Q: The target is aminodeoxychorismate lyase from Clostridiales bacterium GWB2_37_7.

Target sequence: MTLDQVVILASIIEREAKWDKDRKTISAVFHNRLKKNMKLESCATVQYLLKDQKPDLTYEDLKVDSPYNTYMYAGLPIGPISSPGAKSIEAALYPDDVDYLFFFVSKDGSHIFSRTYEEHLNAQNKLK

Starting minibinder: MSLVEKIVDYIMTFFGQPINSPEARKELREFVKEIDEENLTDEELFELAEKVKDELFERQKKSGKKLSQDELTREIAEILRALLEELRRR

Predicted starting complex, target first:
């Protein structure tokens, strides 16, 4: 990864993570998706494009055609979406060594991680 | 639950219509029961779910109204059936 790519990735981690404990694992998901050429699908990249922050993004919001939108294009967005802190930069450089590909946010802001889409679906069903 | 049921559950929740009645869940099971999900990779499952969400959005946009839970369930199952049939022809 180039320095610019590290800063861009860290800027996403900064917006995704509420808790320090999740930063390296969130980073691992994004690194794993990049390696597989999967879209990152970060809501934070879509929120960056909106004038007004929304608690719940609509599917129309997710379809906004921009090189920042990780629901539309695989890879990192064209530029940073925040000014990342040191812990987010550290997490971008040194992700956890795990094979997670999916996450969602629980009510307390922590992330729940999964290796497969089936596991992801099962985890979401349990929290209903 | 079958993989198809899990996809529908996820998509229904994503569109704000979580399946929360035994009658709706039974109806979904009957409809998707005939969908052949064998030989789907996890990646294919994810991609199919994404395509279903895209198609549902387009249908709601054209109709100009939000679909009921029963309508959404039927639409999802129909879209999944068509996509799976397309996939098997290749």
């Amino acid at each position: 990864m180039t320095l610019d790519q590290v800063v861009i990735l860290a800027s996403i981690i900064e917006r995704e993570a509420k808790w320090d404990k999740d930063r390296k694992t969130i980073s691992a998901v994004f690194h794993n998706r990049l390696k597989k050429n999967m879209k990152l699908e970060s809501c934070a990249t879509v929120q960056y494009l909106l004038k007004d922050q929304k608690p719940d993004l609509t599917y129309e919001d997710l379809k906004v055609d921009s090189p920042y939108n990780t629901y539309m294009y695989a890879g990192l967005p064209i530029g940073p979406i925040s000014s990342p802190g040191a812990k987010s930069i550290e997490a971008a450089l040194y992700p956890d060594d795990v094979d997670y590909l999916f996450f969602f946010v629980s009510k307390d802001g922590s992330h729940i991680f999964s290796r497969t889409y089936e596991e992801h679906l099962n985890a979401q069903n349990k929290l209903k | 639950m079958s993989l198809v049921e899990k996809i529908v559950d996820y998509i229904m929740t994503f569109f704000g219509q979580p399946i929360n009645s035994p009658e709706a869940r039974k109806e979904l099971r009957e409809f998707v029961k005939e969908i052949d999900e064998e030989n789907l990779t996890d990646e294919e499952l994810f991609e199919l779910a994404e395509k279903v969400k895209d198609e549902l959005f387009e249908r709601q946009k054209k109709s100009g109204k939000k679909l009921s839970q029963d309508e959404l369930t039927r639409e999802i199952a129909e879209i999944l059936r068509a996509l799976l049939e397309e996939l098997r022809r290749r």

A: All structures and binding changes here are computational predictions, not measurements.

Q: What do I19K and D54I do to the starting binder?

A: The predicted effect is strongly negative. Binder Asp54 hydrogen-bonds to target Tyr59 and pairs with target Lys63, while Ile19 sits in a loop without lasting contact. Isoleucine cannot make those polar bonds, which may explain why the mutant has no reliable placement, though Lys19 could contribute.

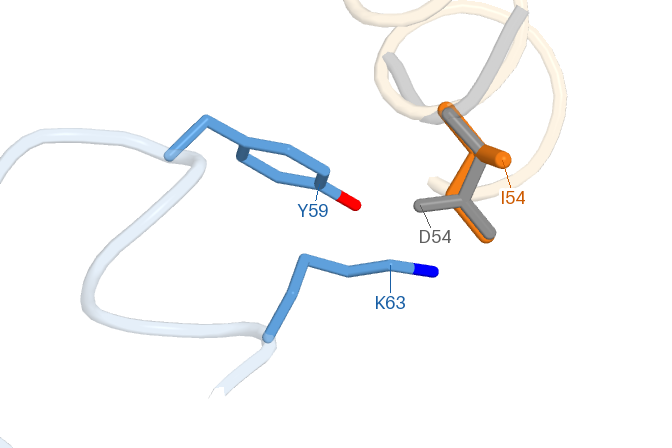
D54I overlaid on the starting pose, with the old side chain gray, the new one orange, and target Tyr59 and Lys63 blue. Dashes in these pictures mark polar contacts in a single prediction; a bond that most other predictions lack is treated as absent in the text.

Q: What about F46W, in helix 3?

A: Its predicted effect is sharply negative. Binder Phe46 rests against target Met38, Phe102 and Tyr117. No convincing complex emerges with tryptophan, whose double ring may be too bulky there.

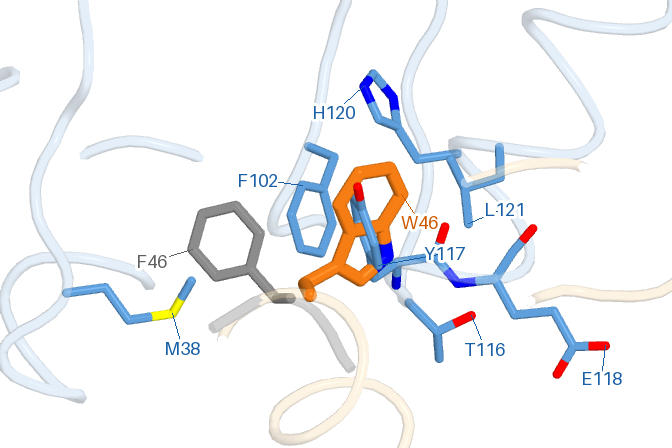
F46W overlaid on the starting pose, near target Met38, Phe102 and Tyr117.

Q: And D9K, D42Y and L45R together?

A: They have a large negative predicted effect. Binder Asp9 pairs with target Lys128, Asp42 hydrogen-bonds to the backbone of target Tyr117 and Glu118, and Leu45 leans on that tyrosine. Each substitution alters the chemistry of a contact, so any could account for the mutant's uncertain placement.

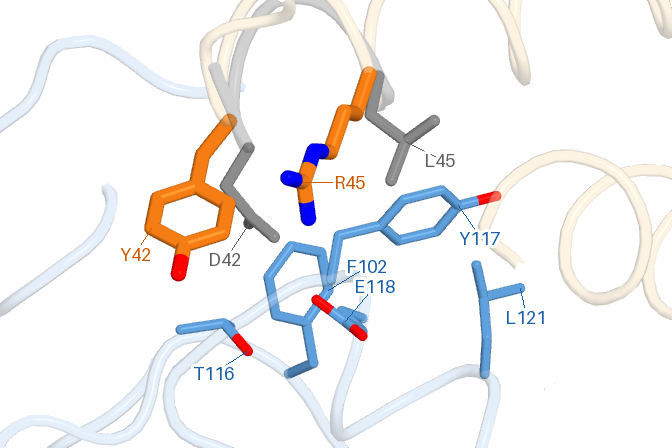
D42Y and L45R overlaid on the starting pose, near target Thr116, Tyr117 and Glu118.

Q: How does K6L with D42Q fare?

A: The predicted effect is very negative. In the starting design, binder Lys6 hydrogen-bonds to target Asn122; the mutant cannot be placed dependably. Glutamine may fit the target backbone less well than the short, charged Asp42, but this pair cannot isolate that.

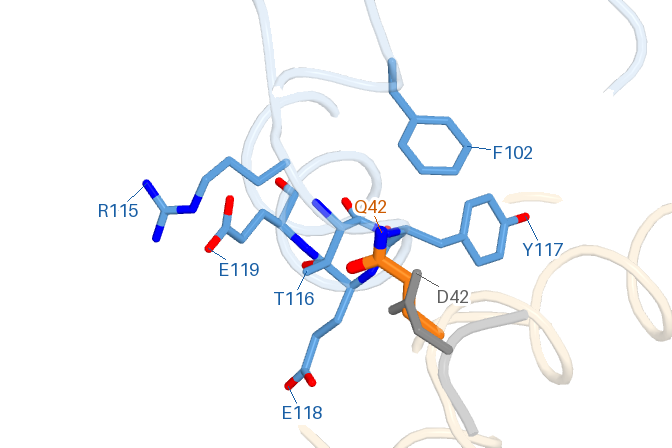
D42Q overlaid on the starting pose, beside target Thr116, Tyr117 and Glu118.

Q: What does F46R do?

A: The predicted effect is about neutral, so the starting design remains the current lead. Arginine keeps the contacts with target Met38, Phe102 and Tyr117, perhaps because its long chain and flat tip can stand in for a ring.

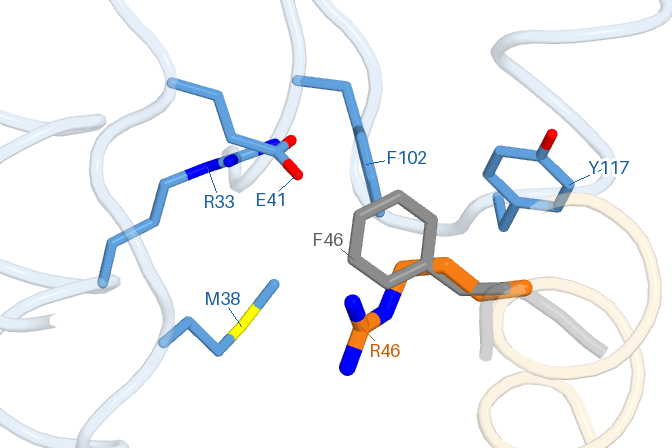
F46R among target Met38, Phe102 and Tyr117.

Q: And K6L with F46Y?

A: The predicted effect is positive, and this mutant becomes the current lead. In helix 1, Leu6 replaces a hydrogen bond with packing against target Leu121, Asn122 and Asn125. Binder Tyr46 keeps a ring against target Phe102 and Tyr117 and adds a hydrogen bond to target Glu41. Either could help, and K6L now looks less likely to explain its earlier pairing's result.

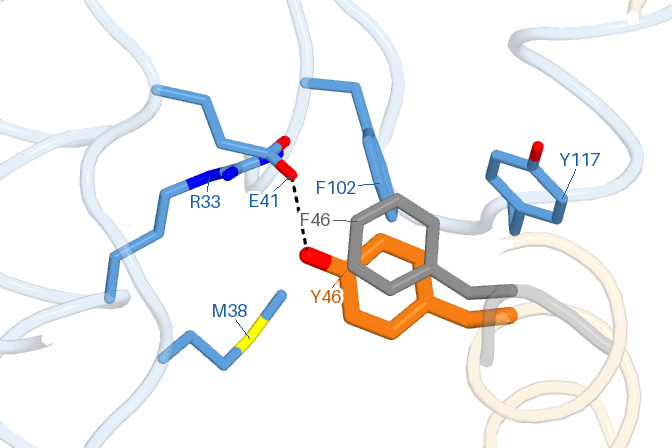
F46Y with target Glu41, Phe102 and Tyr117.

Q: What comes of Y10D and Q60E?

A: They have a positive predicted effect and both carry forward. Binder Asp10 still touches target Leu121, as the tyrosine does. Where Gln60 has no lasting contact, binder Glu60 hydrogen-bonds to target Tyr59 and forms a salt bridge with target Lys63. Binder Asp54 also pairs with target Lys39. Better charge matching is plausible, though neither substitution is tested alone.

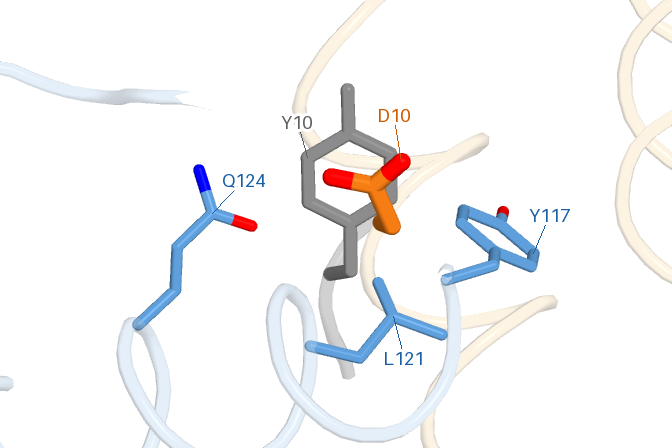
Y10D near target Tyr117, Leu121 and Gln124.

Q: How about I7V and E85K?

A: The predicted effect is negligible, and neither is kept. Valine touches target Tyr117 just as binder Ile7 does, and position 85, in helix 4, makes no lasting contact with either charge.

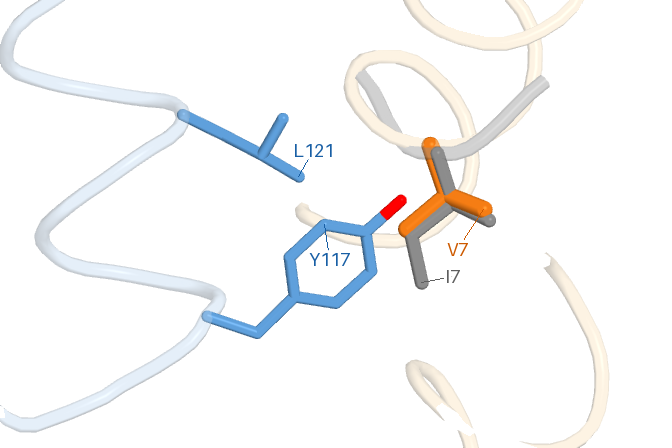
I7V beside target Tyr117 and Leu121.

Q: What happens with Y46L and K61H?

A: The predicted effect is strongly negative. Binder Leu46 retains target Phe102 and Tyr117 but loses Met38, and the binder shifts. Position 61 gives up only a glancing touch on target Asp65. Leucine probably fills this patch less well than a ring or a long arginine, although His61 may share responsibility.

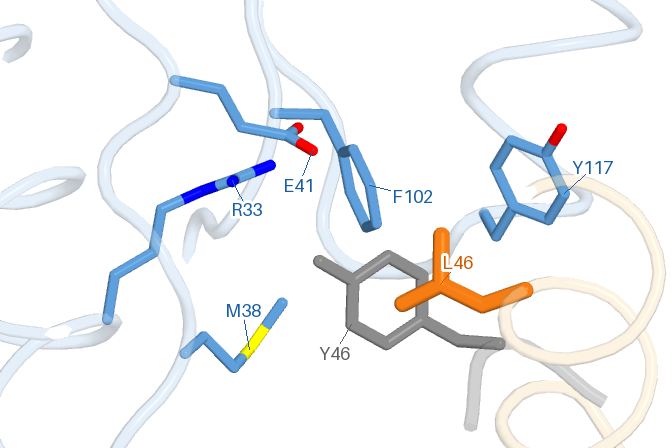
Y46L among target Met38, Phe102 and Tyr117.

Q: And F15M, K51R and R89A?

A: A positive predicted effect makes this mutant the current lead. Binder Met15 lies against target Tyr59, like the phenylalanine it replaces, while positions 51 and 89 have no stable target contact. Elsewhere, binder Phe14 regains target Tyr59, Tyr46 regains its bond to target Glu41, and target Lys63 switches from binder Glu60 to Asp54. The substituted residues' own contacts do not explain the gain.

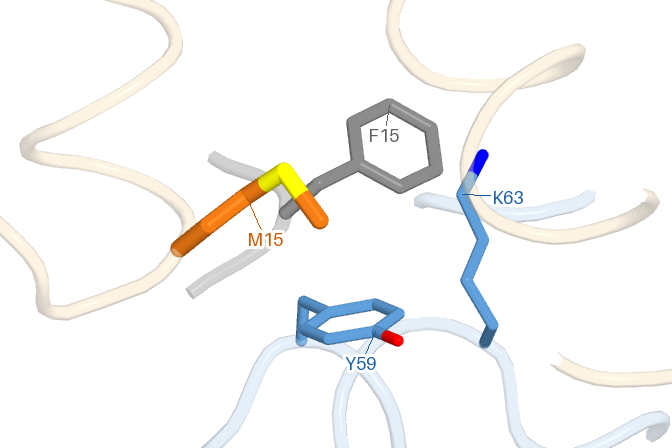
F15M near target Tyr59 and Lys63.

Q: What do F14N and D42Q do?

A: Their predicted effect is negative. Binder Phe14 nestles against target Tyr59, Leu62 and Tyr71, whereas the small, polar asparagine only grazes Leu62. Gln42 hydrogen-bonds to target Thr116 and Glu118 but loses the backbone bond to Tyr117. Both losses could matter.

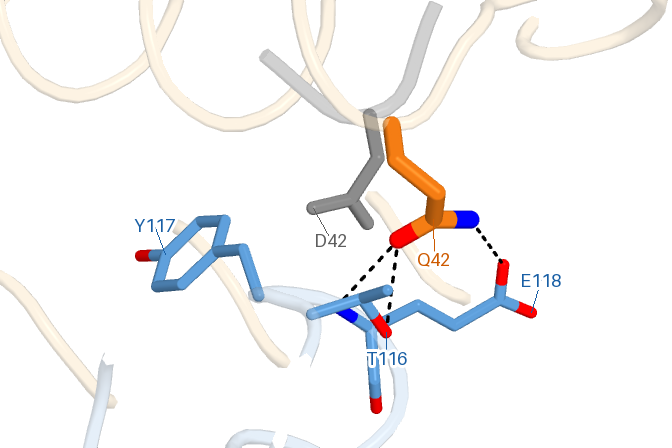
D42Q beside target Thr116, Tyr117 and Glu118.

Q: What about M1F, M15K and F57L?

A: The predicted effect is heavily negative. Binder Phe1 makes fuller contact with target Asn125, but Leu57 loses target Tyr59 and keeps only Lys63. Binder Lys15 still touches that tyrosine, now bringing a charge to it. Poorer nonpolar cover around the target's ring is one possible cause.

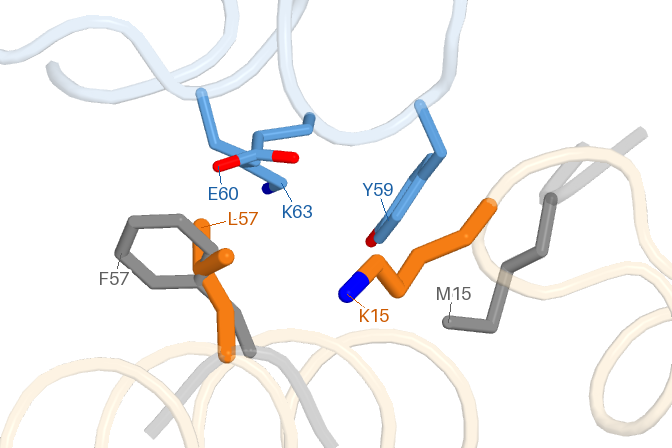
F57L and M15K near target Tyr59, Glu60 and Lys63.

Q: How does E50Y fare alone?

A: It has a negative predicted effect. Binder Glu50 sits near the like-charged target Glu41. Tyrosine removes that pairing and hydrogen-bonds to target Lys39 and the Tyr71 backbone, but binder Asp54 loses its salt bridge to Lys39. The new contacts may cost more than they supply.

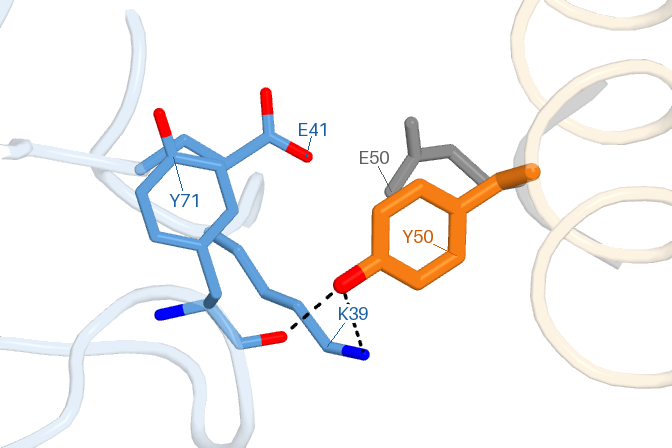
E50Y with target Lys39, Glu41 and Tyr71.

Q: And E50Y combined with L3N and D54K?

A: Here the predicted effect is strongly negative. Binder Tyr50 again engages target Lys39, while Asn3 only brushes target Glu118, where leucine packs. Lys54 forfeits the salt bridges to target Lys39 and Lys63. Putting a positive charge near those lysines plausibly adds to the damage.

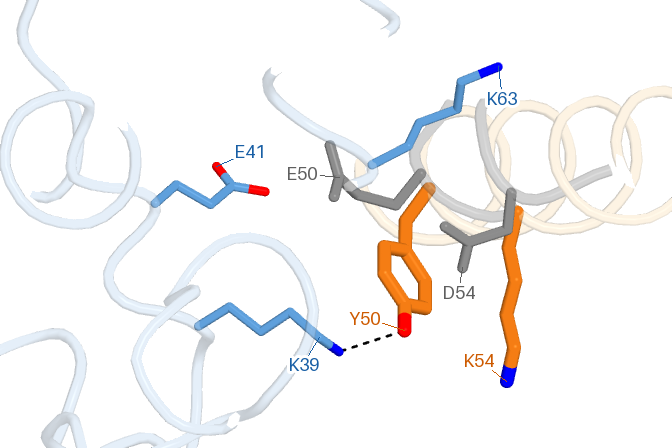
E50Y and D54K near target Lys39, Glu41 and Lys63.

Q: What does E60K do?

A: The predicted effect is essentially neutral, so glutamate stays. In the current lead, binder Glu60 only skims target Tyr59. Lysine hydrogen-bonds to it and pairs with the target's own Glu60, but binder Asp54 loses target Lys39, so the changes may cancel.

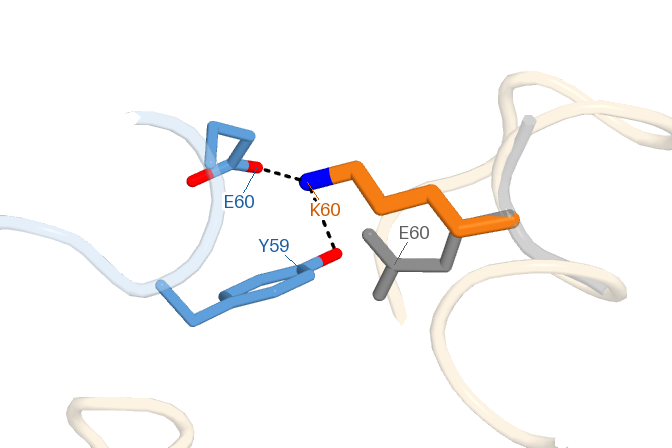
E60K beside target Tyr59 and Glu60.

Q: And F57M?

A: The predicted effect is positive, and Met57 joins the current lead. Phenylalanine contacts target Tyr59 and Lys63; methionine keeps Tyr59 and reaches Met72. Its flexible, unbranched chain may follow this nonpolar surface better than a rigid ring or branched leucine. Target Lys63 also switches from binder Asp54 to Glu60.

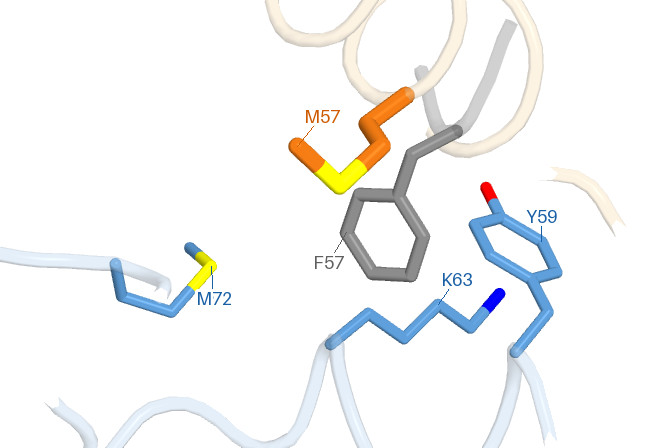
F57M with target Tyr59, Lys63 and Met72.

Q: What about D10I with D54Y?

A: This pair has a large negative predicted effect. In the current lead, binder Asp10 hydrogen-bonds to target Tyr117 and Asp54 pairs with target Lys39. The mutant has no trustworthy binding position, possibly because larger, uncharged side chains cannot preserve those links.

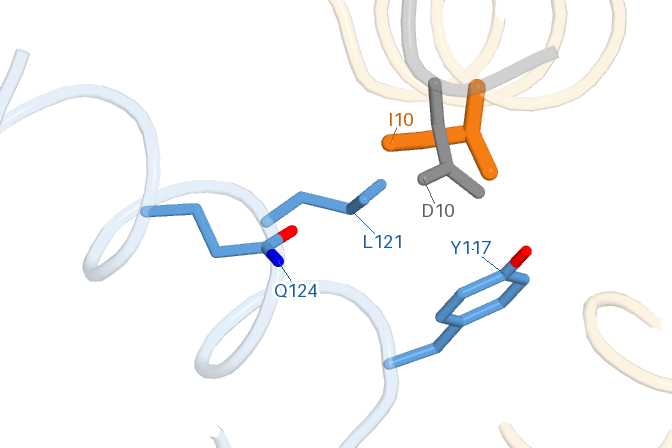
D10I overlaid on the current lead's pose, near target Tyr117, Leu121 and Gln124.

Q: And L3V?

A: There is practically no predicted effect, and Leu3 stays. Both side chains rest against target Glu118, suggesting that a slightly shorter one suffices.

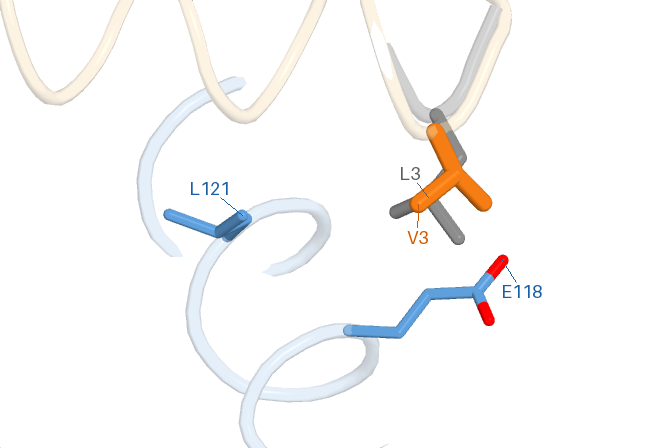
L3V beside target Glu118 and Leu121.

Q: Which design comes out best overall?

A: It is the mutant carrying K6L, Y10D, F15M, F46Y, K51R, F57M, Q60E and R89A. Relative to the start, the predicted effect is strongly positive, and the interface is modelled with confidence.

Final sequence: MSLVELIVDDIMTFMGQPINSPEARKELREFVKEIDEENLTDEELYELAERVKDELMEREKKSGKKLSQDELTREIAEILRALLEELRAR

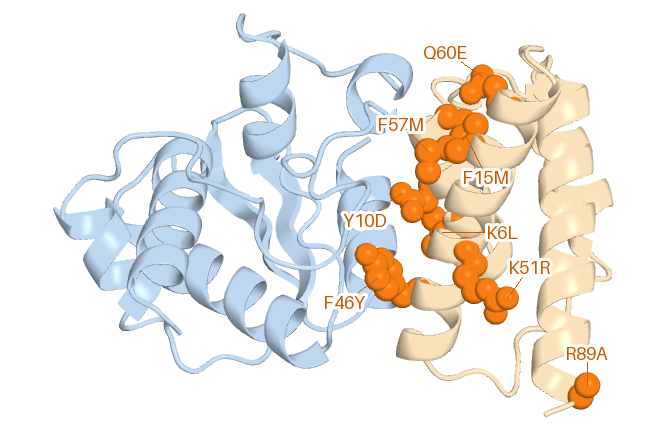
The final complex, with the target pale blue, the binder pale orange and the substituted side chains as orange spheres.

Q: What does this target want from a binder?

A: The predictions favor helices 1 and 3 covering two patches. Around target Tyr117, they favor binder Asp42 bonding to the backbone and Tyr46 packing on target Met38 and Phe102 while bonding to Arg33 and Glu41. Binder Leu6, Asp10 and a branched nonpolar residue at 7 line the neighboring surface. Around target Tyr59, they favor nonpolar cover from binder Phe14, Met15 and Met57, with an acidic residue at 54 facing the target's lysines. Binder position 60 accepts either charge, and position 3 leucine or valine.

The predictions disfavor tryptophan at binder position 46 and tyrosine at 50. Mutants that replace Asp42 or Asp54, put asparagine at 14, or put leucine at 46 or 57 also fare worse, though each of those substitutions comes with others, so its own share is uncertain.